An aspartate at the end of a short β-strand sat in the middle of the site, where all three binding loops of a nanobody converged. It belonged to the target, the sulfurtransferase TusA from Alphaproteobacteria. Every structure and outcome described here was predicted by a model and, however plausible, has not been verified by experiment.

Target sequence: MDEEVTILDATDLRCPLPVLRARKTLKDLPSGKFLDVFATDEAAPADFAAFCEETGHRLVKIAQNGKIYTIRLRRK

Starting nanobody, numbered sequentially rather than by an antibody scheme: QLQLVESGGGLVQAGGSLRLSCTASGSIGNAGWFRQGPGKEREFVAYIKKSSGTTYYADSVKGRFTISRDNAKNTLYLQMNSLKSEDTAVYYCAAVSVGSPPLLVWGKGTRVTVSS

The two are predicted to dock like this:
């Protein structure tokens, strides 16, 4: 079995859509599992930081490659 | 469930070229390539949007790698030029299945080894 990270494609979505989609996706993940969100909205890093503080999910890291942010979350 | 199979990996000398292919069992949406080098985490390489055709590249490969797709064949390509030893990795195809939630499905990977 391959160890796979769940990746949500939220590219070209603008606030608040990346967070809303991530919230929905996280409900379907077991506690402790990771979700990577691909986003292109420059507001996404700050929005996900606030989202994690509000919900208790953990913001693990944020990476940027060109215009794509990869935001790694961990399901509480 | 969508299945993705990569091919085209192998051993190549630095400065050389390889072309990777990823064949899908059905229609794919946005899709891309990732890689995992020895002792490293899997990293983004390239991504292509289905509708707009917009492409994205990691800074480390920009200008050397080209992502493309052939929707009639459900196939994704990565043309890798000017290869360097640091490009050595297992390369993974990943794609969103058309008509499914926008979560990426992974292929099994194909190994690329760049020797000096």
């Amino acid at each position: 079995m391959d160890e796979e990270v769940t990746i949500l494609d939220a590219t070209d979505l603008r606030c608040p859509l990346p967070v809303l989609r991530a919230r929905k996706t996280l409900k379907d993940l077991p506690s402790g599992k990771f979700l990577d969100v691909f986003a292109t909205d420059e507001a996404a890093p700050a929005d996900f930081a606030a989202f994690c503080e509000e919900t208790g999910h953990r913001l693990v890291k944020i990476a940027q490659n060109g215009k794509i942010y990869t935001i790694r979350l961990r399901r509480k | 469930q969508l299945q993705l199979v990569e091919s085209g990996g192998g051993l190549v000398q630095a400065g050389g070229s390889l072309r990777l292919s990823c064949t899908a069992s059905g229609s794919i949406g946005n899709a891309g390539w990732f890689r995992q080098g020895p002792g490293k985490e899997r990293e983004f390489v390239a991504y292509i949007k289905k509708s707009s055709g917009t492409t994205y590249y990691a800074d480390s490969v920009k200008g050397r790698f080209t992502i493309s797709r052939d929707n009639a064949k459900n196939t994704l390509y990565l043309q890798m030029n000017s290869l360097k030893s640091e490009d050595t990795a297992v390369y993974y195809c990943a794609a969103v299945s058309v008509g499914s939630p926008p979560l990426l499905v992974w292929g099994k990977g194909t190994r690329v080894t760049v020797s000096s």

That aspartate, D9, was hydrogen-bonded by the binder's N30 and Y47, while the backbone of CDR3 paired with the target strand at I7 and D9. The framework's F34 and F44 covered a hydrophobic patch around target F38.

The first round tried K49T/P102L/L104F. In CDR2, K49 had hydrogen-bonded to target T11 and formed a salt bridge with D12; in CDR3, P102 and L104 had supplied the backbone pairing and rested on target L8 and I7. The modelled interface deteriorated sharply, and no reliable placement of the binder emerged. Larger side chains may have disturbed the pairing, but no single mutation could be blamed.

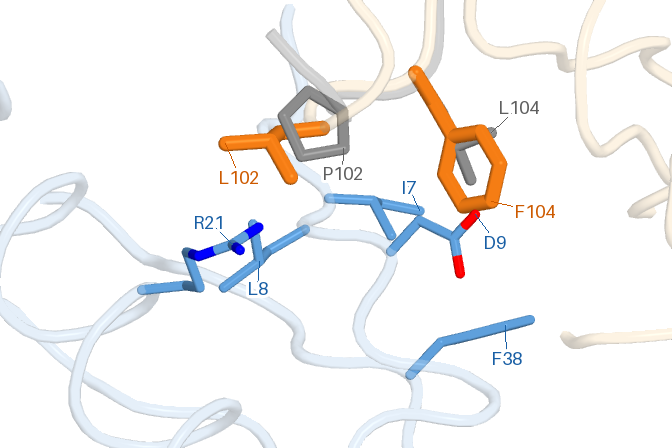
P102L/L104F near target I7, L8 and D9, with old side chains gray, new ones orange and target residues blue. In every panel, a dashed line is a polar contact in that particular model; the text goes by what most predictions agree on, which may be fewer bonds.

Round two made P102R alone, replacing the proline that lay against target L8. Computed binding stayed about level, and the starting design was retained. The arginine kept the backbone pairing, formed a salt bridge with target D9 and reached L13. Its proximity to the target's positive R21, together with lost packing, may have cancelled these gains.

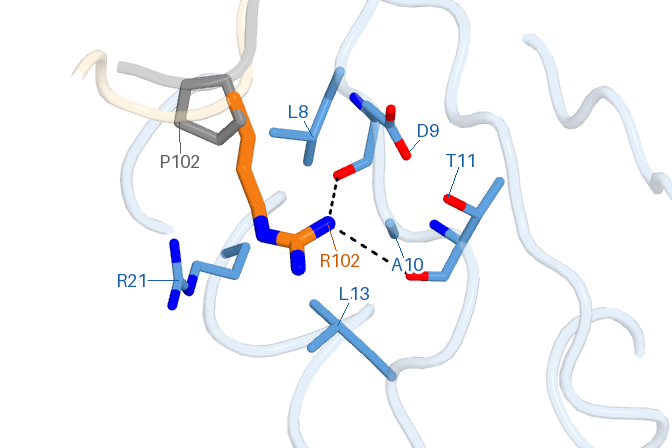
P102R with target L8, D9, L13 and R21.

Next came K49L, which removed the lysine's bonds to target T11 and D12. The mutation was predicted to stabilize the complex and was carried forward. Leucine simply packed against D12. A surface salt bridge often barely repays the cost of stripping water from its charges, which may be why this one was dispensable.

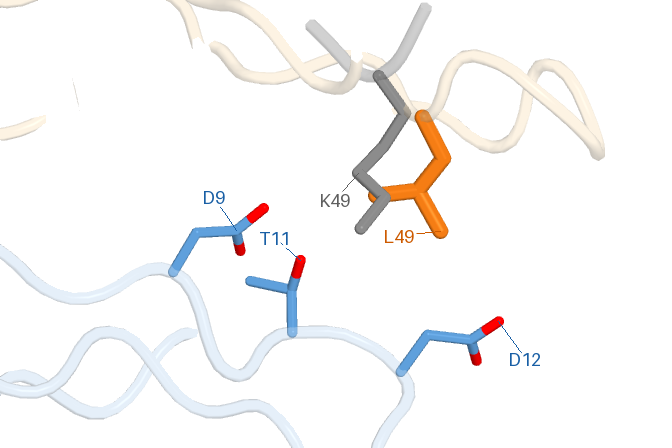
K49L beside target T11 and D12.

In round four, Y47V shortened a residue at the start of CDR2 that had hydrogen-bonded to target D9 and lain against D9, T11 and F38. Computed binding fell steeply. The model could no longer settle on a bound arrangement, probably because valine had neither the hydroxyl for the aspartate nor the reach to cover the phenylalanine.

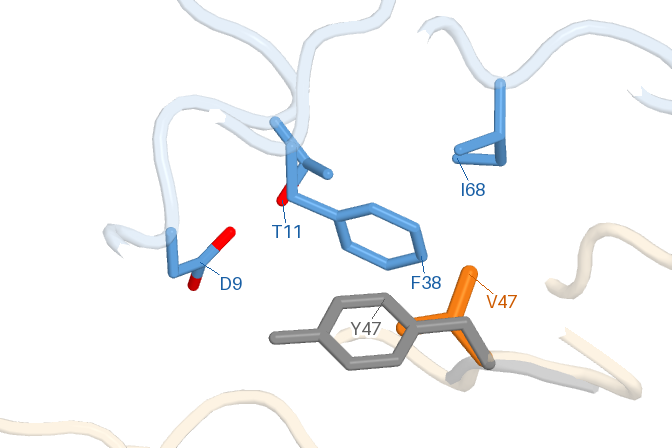
Y47V, laid onto the earlier design's pose, near target D9, T11 and F38.

N30I followed, changing the CDR1 asparagine that hydrogen-bonded to target D9 and T11. It was predicted to destabilize the complex severely, leaving the binder's position uncertain. Isoleucine is similar in size but has no polar group, so it presumably left both target side chains short of a partner.

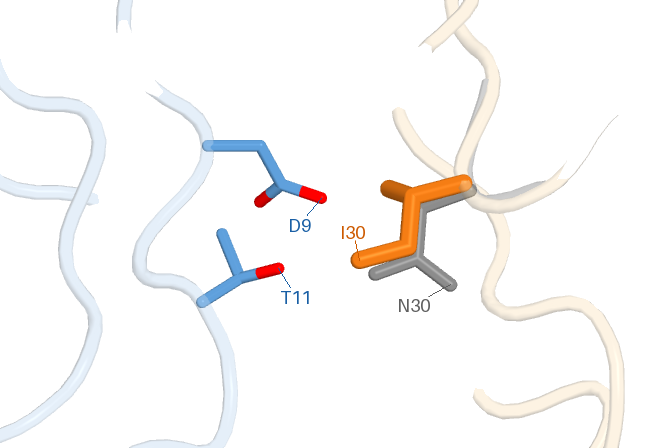
N30I, superimposed on the earlier pose, beside target D9 and T11.

Round six combined L49E/V96Y/L103I. L49 had touched target D12, while in CDR3 V96 had met D9 and L103 had covered T6 and L8. The modelled interface deteriorated greatly, with no dependable structure to inspect. Glutamate may have repelled D12, or tyrosine may have crowded D9, but the effects could not be separated.

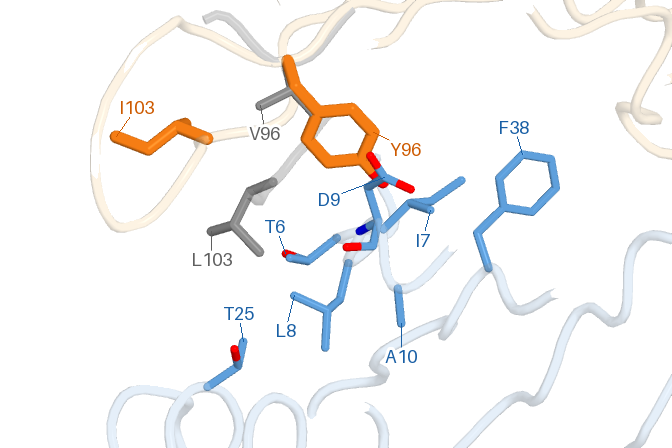
V96Y/L103I, laid onto the earlier pose, near target T6, L8 and D9.

Y56W enlarged a residue just past CDR2 that had rested on target T40, K67 and I68. Computed binding went far down. Tryptophan still touched T40 and I68 but no longer K67. So small a change in contacts hardly explained the loss, although the bulkier ring may have fitted poorly.

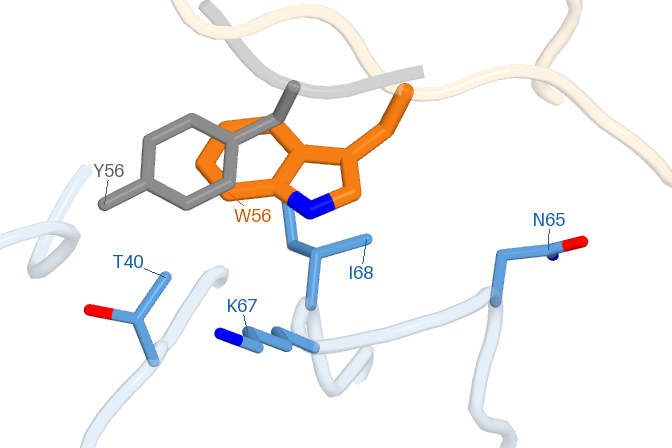
Y56W against target T40, K67 and I68.

Round eight returned to P102R, now alongside L49, again replacing the proline on target L8. The modelled interface improved, making K49L/P102R the best design so far. Arginine engaged both the backbone and the carboxylate of target D9 and lay along L13, still close to R21; binder N30 gained packing on D9 as V96 lost it. The arginine's contacts resembled those of round two and did not explain the different outcome. Perhaps a positive charge was more useful once the binder's K49 had gone.

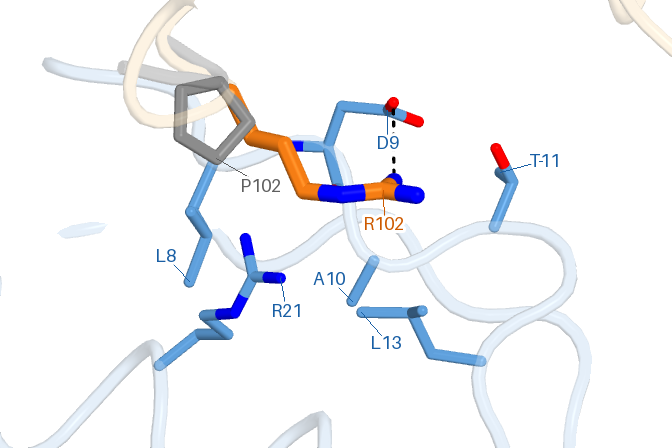
P102R among target D9, T11, L13 and R21.

Y56V then removed the ring that lay on target T40, K67 and I68. Computed binding was essentially unchanged, and the tyrosine stayed. Valine touched target N65 and I68, while binder Y47 took over from F44 in contacting I68. A small hydrophobic side chain apparently sufficed here.

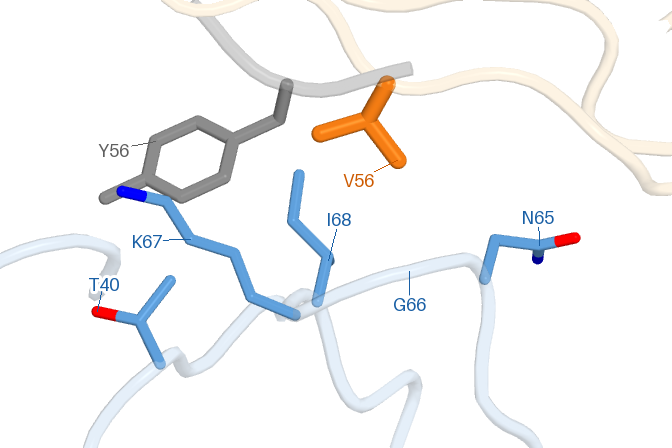
Y56V near target T40, N65 and I68.

The tenth round introduced L49R/S97A/R102Y. L49 had leaned on target D12, S97 in CDR3 had no lasting partner, and R102 had held D9 and L13. Together the mutations were predicted to destabilize the complex strongly. R49 bonded to target T11 and D12, and Y102 turned to R21, but the salt bridge to D9 vanished, as did the bond from binder N30 to T11. The new polar contacts seemingly could not compensate for a looser hold around D9.

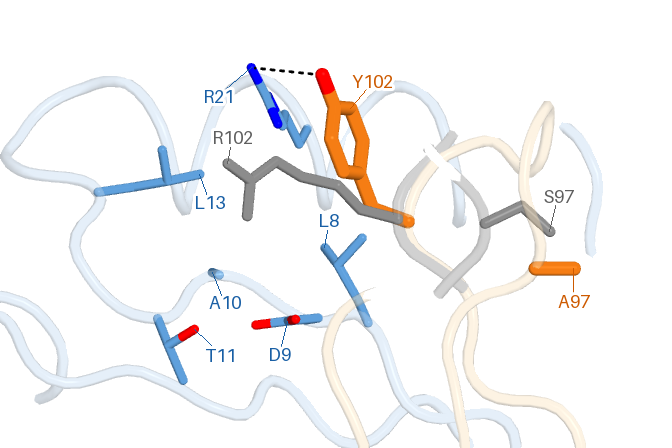
S97A/R102Y with target D9, T11 and R21.

R102V changed only the arginine that reached target D9 and L13. A large drop in computed binding followed. Valine preserved the backbone pairing and touched target L8, but the salt bridge was gone and binder N30 no longer packed against D9. This suggested that the side chain mattered in addition to the backbone.

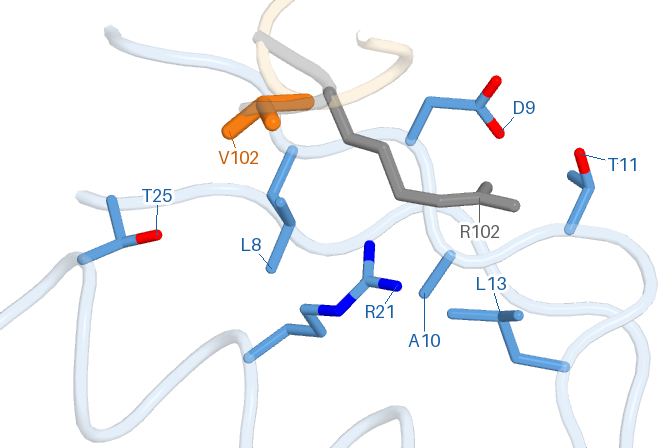
R102V beside target L8, D9 and L13.

Round twelve applied N30R/Y47K/V96R. N30 and Y47 had both hydrogen-bonded to target D9, which V96 only grazed. The modelled interface deteriorated drastically, and no trustworthy complex was found. Although their charge complemented the aspartate, three long cations probably crowded and repelled one another so near the binder's R102.

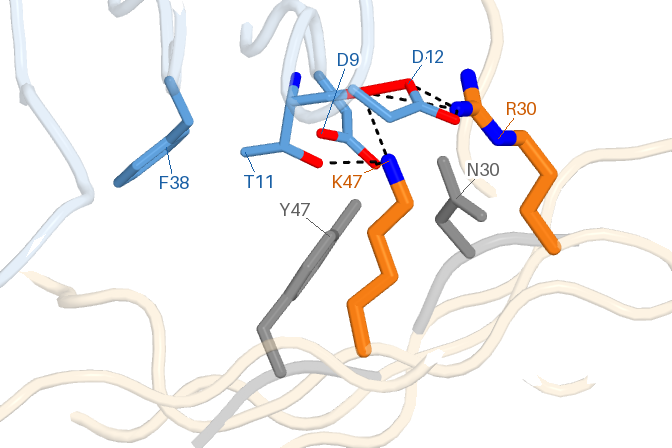
N30R/Y47K around target D9, T11 and F38.

T54S/Y56V/S97P came next. Of the old residues only Y56 had steady contacts, with target T40, K67 and I68; T54, at the end of CDR2, and S97 had none. Computed binding went up, and this became the best design so far. V56 met target N65 and I68, S54 brushed K67, and P97 made no lasting contact, while binder V96 returned to D9. Since Y56V alone had been neutral, the gain probably required at least one of the other mutations, perhaps through proline stiffening CDR3.

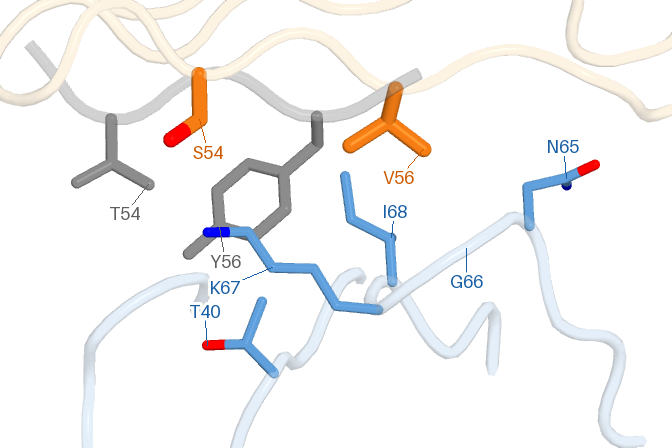
T54S/Y56V near target N65, K67 and I68.

In round fourteen, R102E reversed the charge of the residue that bridged to target D9 and lay close to R21. The mutation was predicted to destabilize the complex. Glutamate kept the backbone pairing, touched target L8 and formed a salt bridge with R21. Pairing with R21 thus appeared to be worth less than engaging D9 and L13.

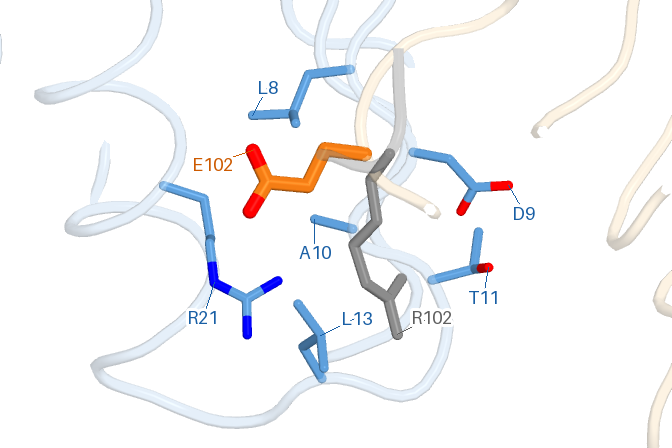
R102E with target L8, D9 and R21.

R102P put the original proline in place of the arginine on target D9 and L13. Computed binding went down. Proline resumed its contact with target L8 and kept the backbone bond, and a salt bridge appeared between binder R42 and target D2. These apparently did not replace what arginine had offered D9.

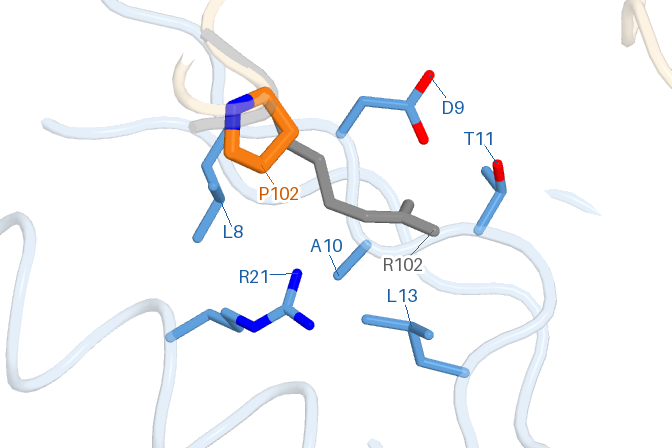
R102P beside target L8, D9 and L13.

Round sixteen tested V56Y/G99E/R102L. V56 had touched target N65 and I68, G99 in CDR3 had no regular partner, and R102 had held D9 and L13. The modelled interface deteriorated markedly. Y56 reached only target I68, E99 found no steady contact, and L102 lay on L8 and R21. Losing the arginine was a plausible cause, given the single mutations at that position, though the other changes may have contributed.

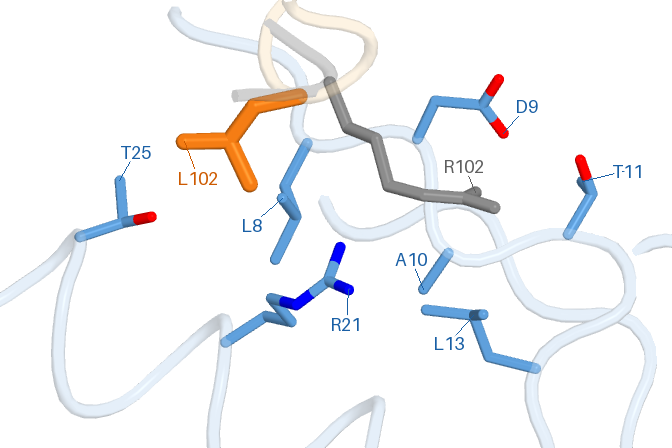
R102L near target L8, D9 and R21.

R102V/L103V/L104W altered the CDR3 stretch running along the target strand, where the old residues had contacted D9, L8 and I7 respectively. Computed binding dropped heavily, and the binder could not be placed with confidence. R102V had already been costly alone, and a tryptophan against target I7 may also have pushed the paired backbones apart.

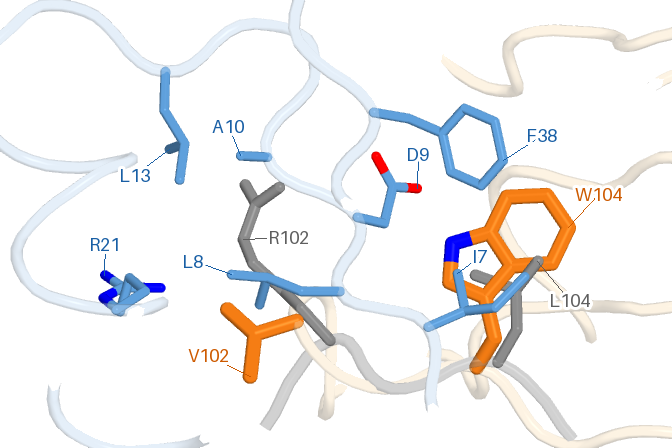
R102V/L104W with target I7, D9 and F38.

The best design overall was that of round thirteen, carrying K49L/T54S/Y56V/S97P/P102R. Its computed binding was far above that of the starting nanobody, and its interface was modelled with confidence.

Final sequence: QLQLVESGGGLVQAGGSLRLSCTASGSIGNAGWFRQGPGKEREFVAYILKSSGSTVYADSVKGRFTISRDNAKNTLYLQMNSLKSEDTAVYYCAAVPVGSPRLLVWGKGTRVTVSS

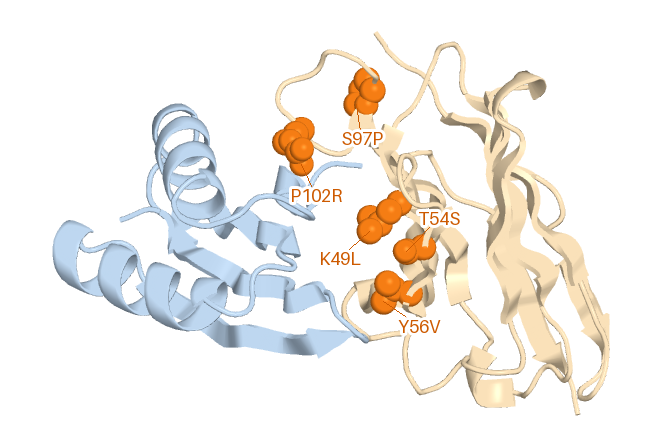
The whole final complex, with the target pale blue, the binder pale orange and side chains that differ from the start as orange spheres.

Above all, the predictions favored a binder that surrounded target D9 with well-fitted polar partners: asparagine at 30, tyrosine at 47 and, once leucine occupied 49, arginine at 102. The best design also kept the backbone of binder residues 102 and 104 paired with the target strand, with L103 and L104 on target L8 and I7. Binder F34, F44 and W106 covered the patch around target I7 and F38, and binder E41 bridged to target K61 and R72, although these framework positions were never varied. Binder position 56 accepted valine or tyrosine, with valine doing best in the company of S54 and P97.

The predictions disfavored tryptophan at 56, the nonpolar replacements tried at 30 and 47, and trading the hold of R102 on target D9 for contact with L8 or R21. Clustered cations around D9 and large aromatics at binder position 104 also fared poorly, though they were only tested in combinations.